Side-chain swaps in a nanobody against Paenibacillus amidophosphoribosyltransferase

The starting design was a 115-residue nanobody that sat with all three CDRs against its target, amidophosphoribosyltransferase from Paenibacillus. All structures and outcomes described here were computed, and none was measured.

Target sequence: MRSWIGEFKYRGDERYGELLGAMLDHAYEMLKSELESRRGTKWKADLLIPVPVSEARLLERGFNQAGRLAEVLSLRRKIPVMELLGRTRHTGKQSFKGRAERIKAMKEAFIFNNKKGEAFAHQLREREVSRIVIIDDIYTTGSTIHSCAEVIQRTAEAYDGHIEICSLTWARS

Starting nanobody: QLQLVESGGGLVQAGGSMRLSCAASRNIVVYIMGWHRQAPGKQRELVAKINVVSADYADSVKGRFTISRDNTKNTVYLQMNSLKVEDTAVYYCAAYGWDDEYEYWGQGTQVTVSS

Structure prediction before any mutation:
Amino acid sequence: MRSWIGEFKYRGDERYGELLGAMLDHAYEMLKSELESRRGTKWKADLLIPVPVSEARLLERGFNQAGRLAEVLSLRRKIPVMELLGRTRHTGKQSFKGRAERIKAMKEAFIFNNKKGEAFAHQLREREVSRIVIIDDIYTTGSTIHSCAEVIQRTAEAYDGHIEICSLTWARS
Amino acid sequence: QLQLVESGGGLVQAGGSMRLSCAASRNIVVYIMGWHRQAPGKQRELVAKINVVSADYADSVKGRFTISRDNTKNTVYLQMNSLKVEDTAVYYCAAYGWDDEYEYWGQGTQVTVSS
């Protein structure tokens, strides 16, 4: 059973939005080099998982920025991307009463994508996935990353899978 | 697609204990599992929920009720201790997926707490 092995931070300036992918790619290379040096063996992430976007941000932007960044890294490094995380929803028909509290809970209560559960379990069983990197949105908080990592780790454990998790996180300037 | 069957309800004296079970037809690891209840004349309310990380409880049952699950049996439990008359309700097992289209409910089991 592998624990979450850490959060690796990178710095960028939001005014250089198109360059964030290149900065993320550099941070990935630094992570890869550190692990290979420490272990004496080659290392490569098997799967990239973007942090899910909040409902408020999705309504504002219409897309998940972490997903866009993960796709850039995926194309550069040939690592698959899978949206394995979502935010919990109690009801879709719920009125907006308590919306502020639900938004707060959604930031702290993530769920594994149930549509992907069987595929993920299979990949774990076949050892096709063992090294996971969580890709941060430039607007995501550190507590969000830890919560996402915990959901992924506990889900893998529940499927008797052995994984290690890193995250690549934006350090706000 | 996911079927949930509750069992374990019945009549119990105030101060007593009871354990409800919810058997799922498929693996439940990736769902949020929950227990709700509906007393006569009241709206259905969340009692407890559990995912792979943690459990959470309504204030009215904290310290008295415990939700747990056995992923190998695809079963969720609600251990109810120190039962009160106001705990009398139909208790429903629920499973929540990523969005509302994957919300599944059992048929309910009656719990009656007599004084």

Numbering runs sequentially along each chain, without an antibody scheme. In CDR1, V29 lay against target T155, A158 and Y159, and V30 against target F112, N114, G117 and Y159. Binder Y31 touched target N114, and binder I32 touched target I111. In CDR2, V52 met a target helix at R154, and V53 met it at E150 and V151. In CDR3, W98 rested on target L85, G86 and N113, with a backbone hydrogen bond to N114, while binder D100 and Y102 reached target T91 and K115, respectively. Each candidate was built on the incumbent, the best design up to that point.

1. The first candidate combined V to E at position 29 with D to L at position 100. The valine had touched target T155, A158 and Y159, and the aspartate target T91. Against the starting design, predicted binding was far weaker. No reliable pose emerged. A charge on that largely nonpolar helix face may have been costly, but the two swaps were not separated.

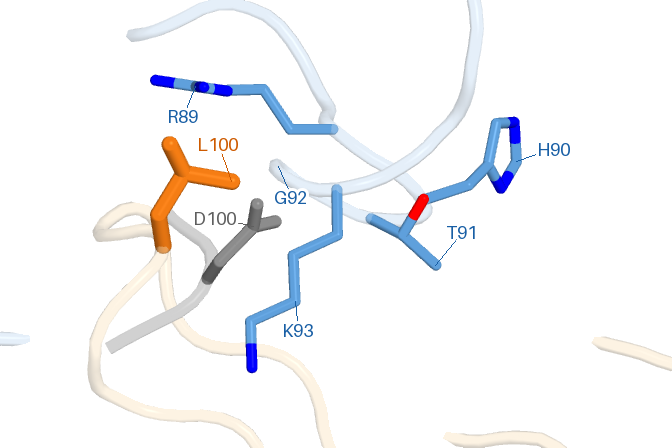
D to L at position 100, overlaid on the earlier pose near target R89 to K93, with the old side chain gray, the new one orange and target residues blue. Throughout, dashed lines are the polar contacts of just the one model drawn; the text goes by what most predictions agree on, which may be fewer bonds.

2. The swap of I to E at position 32 replaced a CDR1 side chain that had leaned on target I111. It was predicted to be an improvement, and this candidate became the incumbent. The glutamate hydrogen-bonded to target Q94, and the nanobody shifted, bringing its framework L46 against target Q94, S95 and F96. A polar partner for Q94 probably favored a pose that made use of this loop.

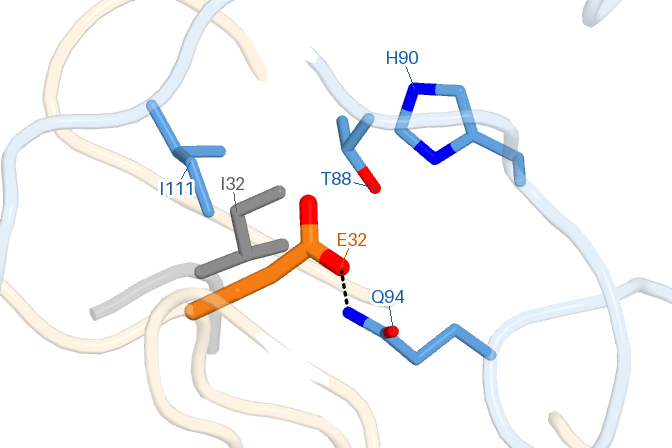
I to E at position 32, with target T88, H90, Q94 and I111.

3. Next came V to F at position 29 with Y to E at position 102. In the shifted pose, the valine touched target A158 and Y159, and the tyrosine had no lasting contact. Built into the incumbent, the pair greatly loosened modelled binding. The phenylalanine lay on target R154, T155 and A158, the glutamate hydrogen-bonded to target N114, and binder V30 lost target G117. The ring may have been too bulky for CDR1 to sit as before, though either swap could have been responsible.

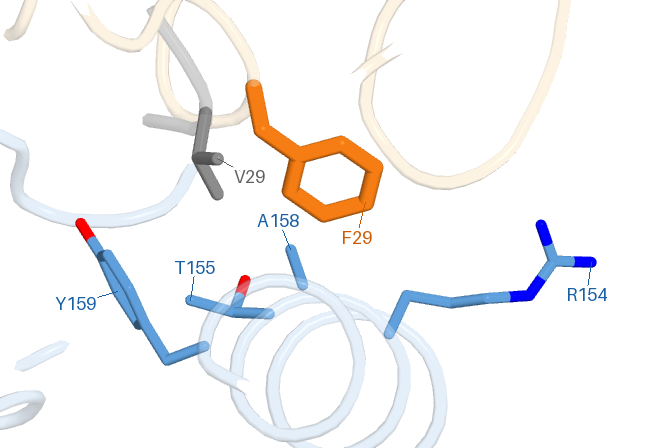
V to F at position 29, with target R154, T155, A158 and Y159.

4. The same tyrosine, without a stable target partner, was changed alone, Y to P at position 102. Predicted binding deteriorated sharply. Proline found no partner either, but binder E32 lost its hydrogen bond to target Q94, and target R99 lost a salt bridge with binder D56 and a backbone hydrogen bond with binder Y57. Proline restricts the backbone, so a reshaped CDR3 may have disturbed these distant contacts.

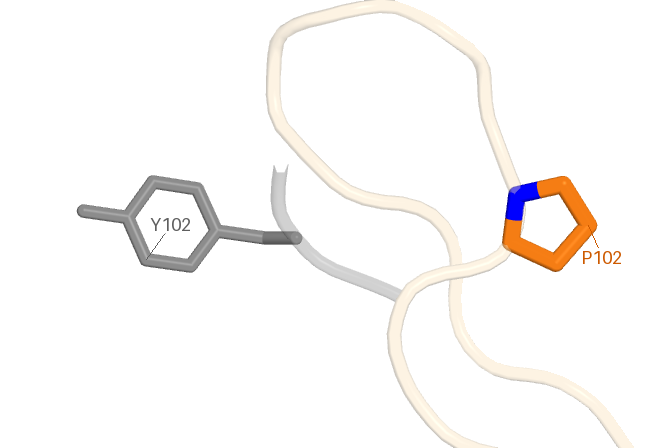
Y to P at position 102, with the old binder overlaid on the new pose and no target residue near enough to draw.

5. In CDR2, D to E at position 56 lengthened a side chain that lay against target F96 and paired with target R99. Set against the incumbent, the candidate was computed to be inferior. Glutamate kept the F96 contact but lost the salt bridge, and the backbone bond between binder Y57 and target R99 went too. With the charge unchanged, the extra methylene probably misplaced the carboxylate.

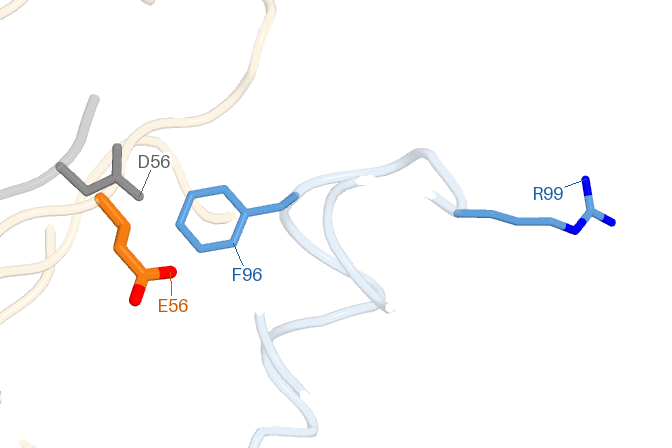
D to E at position 56, with target F96 and R99.

6. This candidate joined E to K at position 32 with V to A at position 52. The glutamate had bonded to target Q94, and the valine had touched target R154. Expected binding fell far below the incumbent's, and the nanobody could not be placed with confidence. Reversing the charge near the Q94 loop or trimming the contact with the helix could each have hurt.

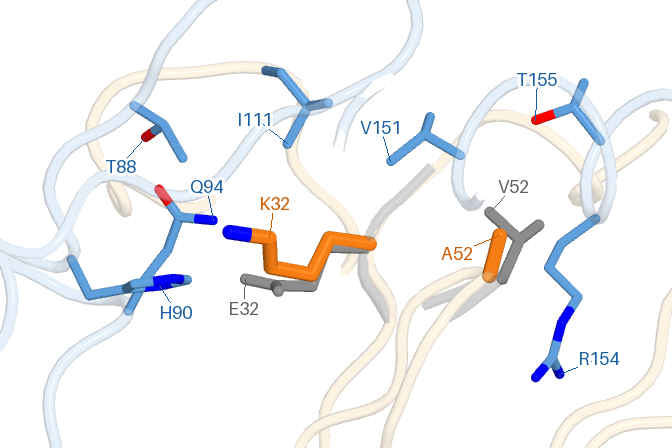
V to A at position 52 and E to K at position 32, overlaid on the earlier pose, with target residues including Q94, I111, V151 and R154.

7. The swaps here were V to I at position 29 and Y to D at position 96. The valine had rested on target A158 and Y159, and the CDR3 tyrosine on target K93 and Q94. Relative to the incumbent, modelled binding was much weaker. There was no trustworthy pose to inspect, but trading an aromatic ring for a short acid was the more drastic change and the likelier cause.

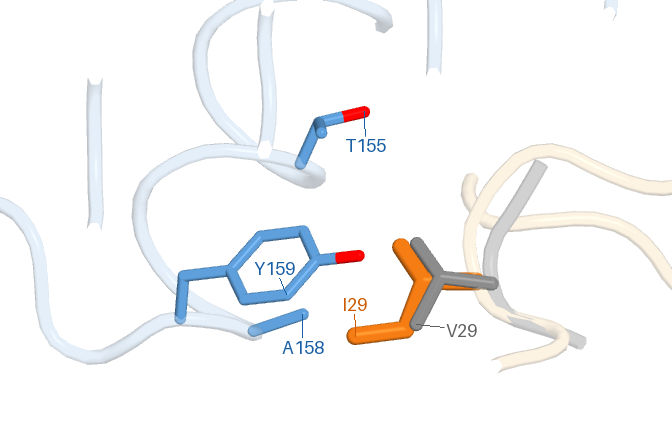
V to I at position 29, with target T155, A158 and Y159.

8. N to E at position 27 was paired with V to A at position 52. The asparagine had only grazed target Y159, while the valine sat against target R154. The prediction was a large setback, again without a settled pose. Both candidates with alanine at 52 had fared badly, suggesting that the position needed some bulk, although that swap was never isolated.

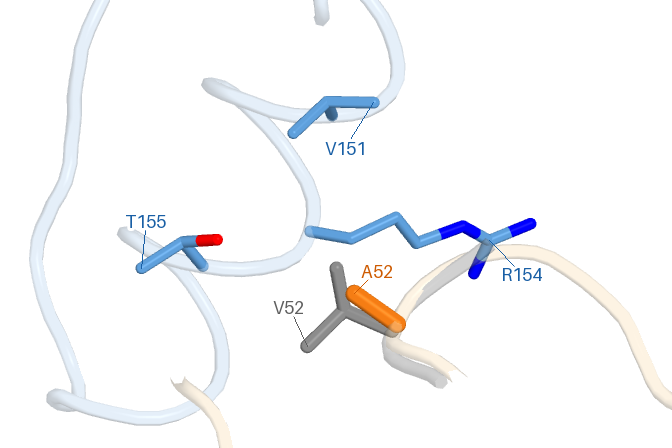
V to A at position 52, with target V151, R154 and T155.

9. V to I at position 29, the residue facing target A158 and Y159, was then made alone. It preserved predicted binding at about the same level, and the incumbent kept its valine. Isoleucine touched the same residues, and binder H36 gained a contact with target K93. The site apparently tolerated an extra carbon, which pointed to the aspartate at 96 as the trouble in candidate 7.

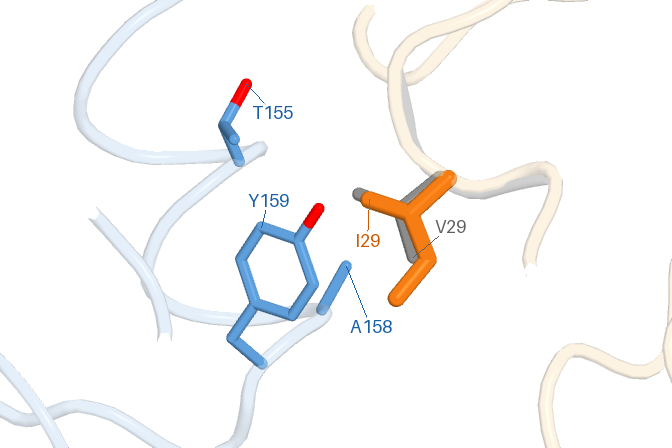
V to I at position 29, beside target T155, A158 and Y159.

10. Two CDR3 swaps followed, Y to W at position 96 and D to S at position 99. The tyrosine had lain on target K93 and Q94, and the aspartate had no regular partner. Computed binding improved, and both swaps joined E32 in the incumbent. Tryptophan touched the same residues and serine made no lasting contact, so the contacts did not explain the gain. A broader ring or the removal of an unpaired charge might have helped.

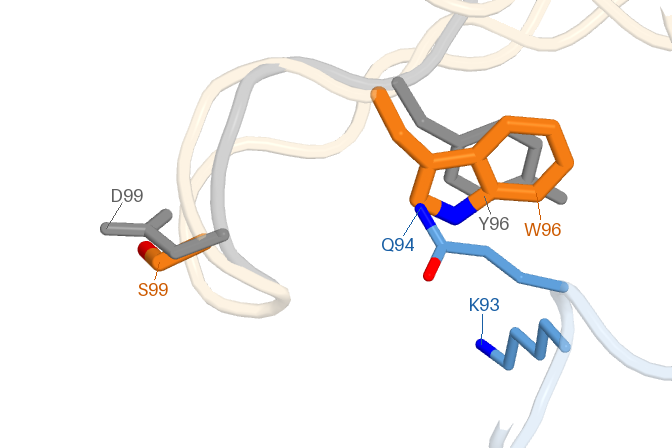
Y to W at position 96 and D to S at position 99, with target K93 and Q94.

11. V to F at position 30 came with E to S at position 103. The valine had nestled among target F112, N114, G117 and Y159, and the glutamate had formed a salt bridge with target K93. Beside the incumbent, this candidate's predicted binding was far inferior. Phenylalanine reached further, to target A121 and T155, and made a backbone hydrogen bond to N114, while serine merely brushed K93. Crowding at 30, the lost salt bridge or both probably outweighed the added contacts.

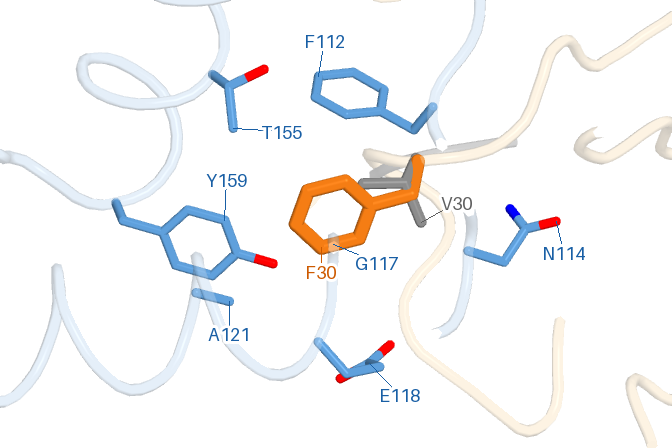
V to F at position 30, with target F112, N114, G117, E118, A121, T155 and Y159.

12. V to I at position 30 added a single carbon amid target F112, N114, G117 and Y159. Modelled binding dropped steeply from the incumbent's. Isoleucine touched target E118 in place of Y159, and binder Y31 came away from target N114. Unlike position 29, this site seemed to have no room for anything larger than valine.

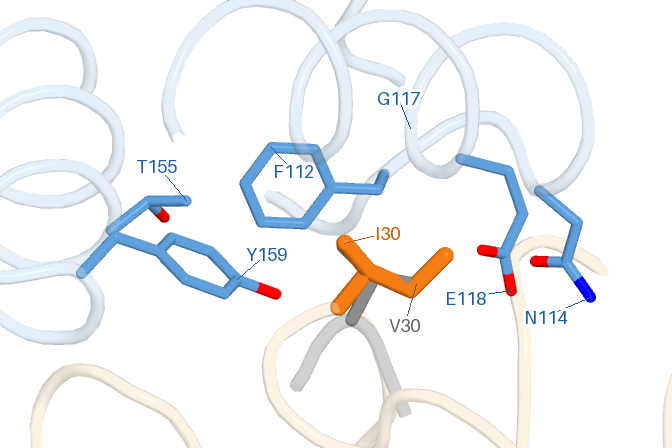
V to I at position 30, with target F112, N114, G117, E118, T155 and Y159.

13. G to I at position 97 put a side chain on a CDR3 residue that had only skimmed target I111 and N114. Compared with the incumbent, predicted binding was weaker. Isoleucine met target F112, N113 and N114, and binder R26 and Y31 gained polar contacts with target E118. However, binder V30 lost target N114 and Y159, and binder L46 lost target Q94. The new bulk probably pushed CDR1 out of its seat.

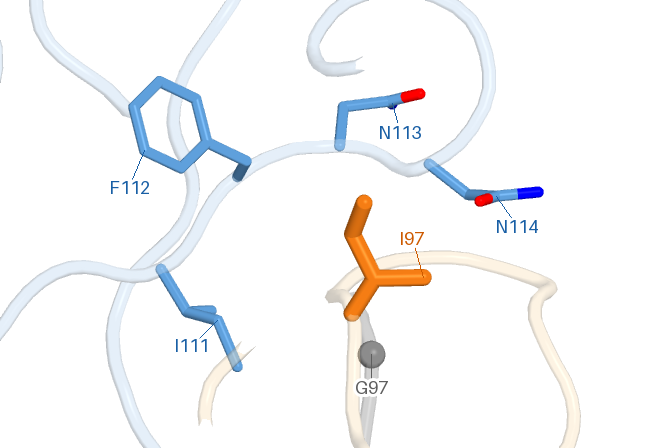
G to I at position 97, with target I111, F112, N113 and N114.

14. D to Y at position 100 replaced an acid in glancing contact with target R89, T91 and Q94. This was computed to be a setback. The tyrosine lay against target T88, R89 and Q94, so the contacts offered no clear reason. Perhaps a negative charge near that arginine was worth more than a ring.

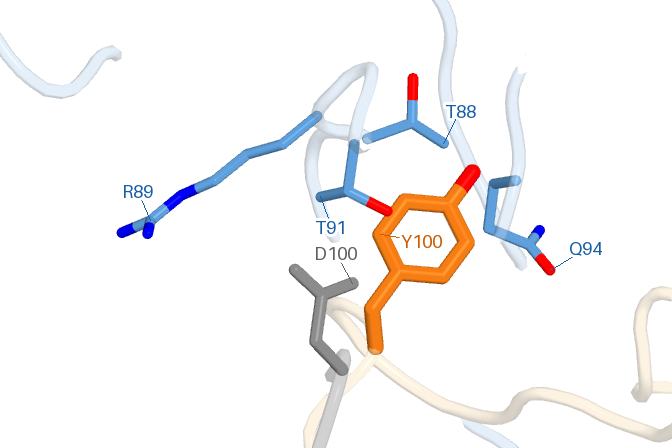
D to Y at position 100, with target T88, R89, T91 and Q94.

15. N to L at position 27 was combined with Y to E at position 57. The asparagine had lightly touched target Y159, and the tyrosine had made a backbone hydrogen bond to target R99. Introduced into the incumbent, the swaps loosened predicted binding. Leucine settled on Y159 and glutamate kept the backbone bond, but binder V30 lost target N114 and Y159, and binder W98 lost its bond to N114. The rearrangement resembled that in candidate 13 and may explain the loss, whichever swap caused it.

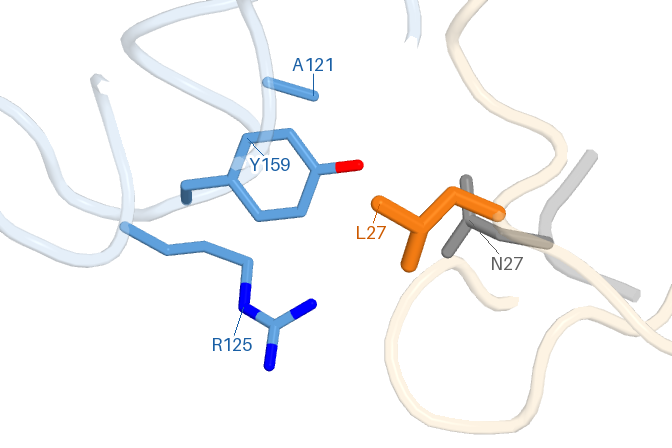
N to L at position 27, with target A121, R125 and Y159.

16. V to I at position 52 was made with W to Y at position 98. The valine had touched target R154, and the tryptophan target L85, G86 and N113, with a backbone bond to N114. Set against the incumbent, the candidate was predicted to be superior, and both swaps were kept. Isoleucine spanned target V151 and R154, and binder V53 also reached R154. Tyrosine exchanged target L85 for I111 and kept the backbone bond, while binder W96 left target Q94. Fuller coverage of the helix or a better-fitting ring could have supplied the gain.

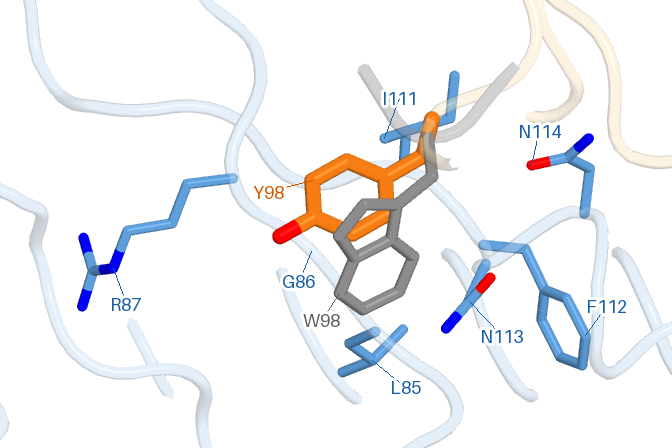
W to Y at position 98, with target L85 to R87 and I111 to N114.

Candidate 16 was the best design overall, predicted to bind far better than the start. It carried E32, I52, W96, Y98 and S99.

Final nanobody: QLQLVESGGGLVQAGGSMRLSCAASRNIVVYEMGWHRQAPGKQRELVAKINIVSADYADSVKGRFTISRDNTKNTVYLQMNSLKVEDTAVYYCAAWGYSDEYEYWGQGTQVTVSS

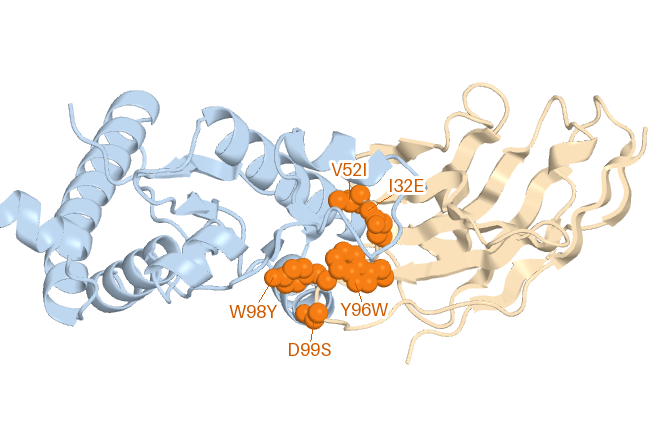
The whole final complex, with the target pale blue, the binder pale orange and side chains that differ from the start as orange spheres.

Against this target, the predictions favored modestly sized aliphatic side chains on the helices. That meant valine or isoleucine at binder position 29 against target A158 and Y159, valine at 30 between target F112 and Y159, and binder I52 and V53 over target V151 and R154. They favored aromatics at binder positions 96 and 98, both of which ended on target I111, with binder Y98, S99 and D100 hydrogen-bonding to target N114.

Along the target stretch from K93 to R99, the favored design placed binder L46, K49 and A58 against target F96, the short acids of binder D56 and D59 against target R99, and binder E103 beside target K93. Glutamate was preferred to isoleucine at 32, although its bond to target Q94 was not among the final contacts.

The predictions argued against extra bulk at binder positions 30 and 97, a longer acid at 56, tyrosine at 100 and proline at 102. Less certainly, because the evidence came from paired swaps, they also disfavored alanine at 52, aspartate at 96, and a charge or large ring at 29. New contacts did not pay off in any candidate that also unseated binder V30.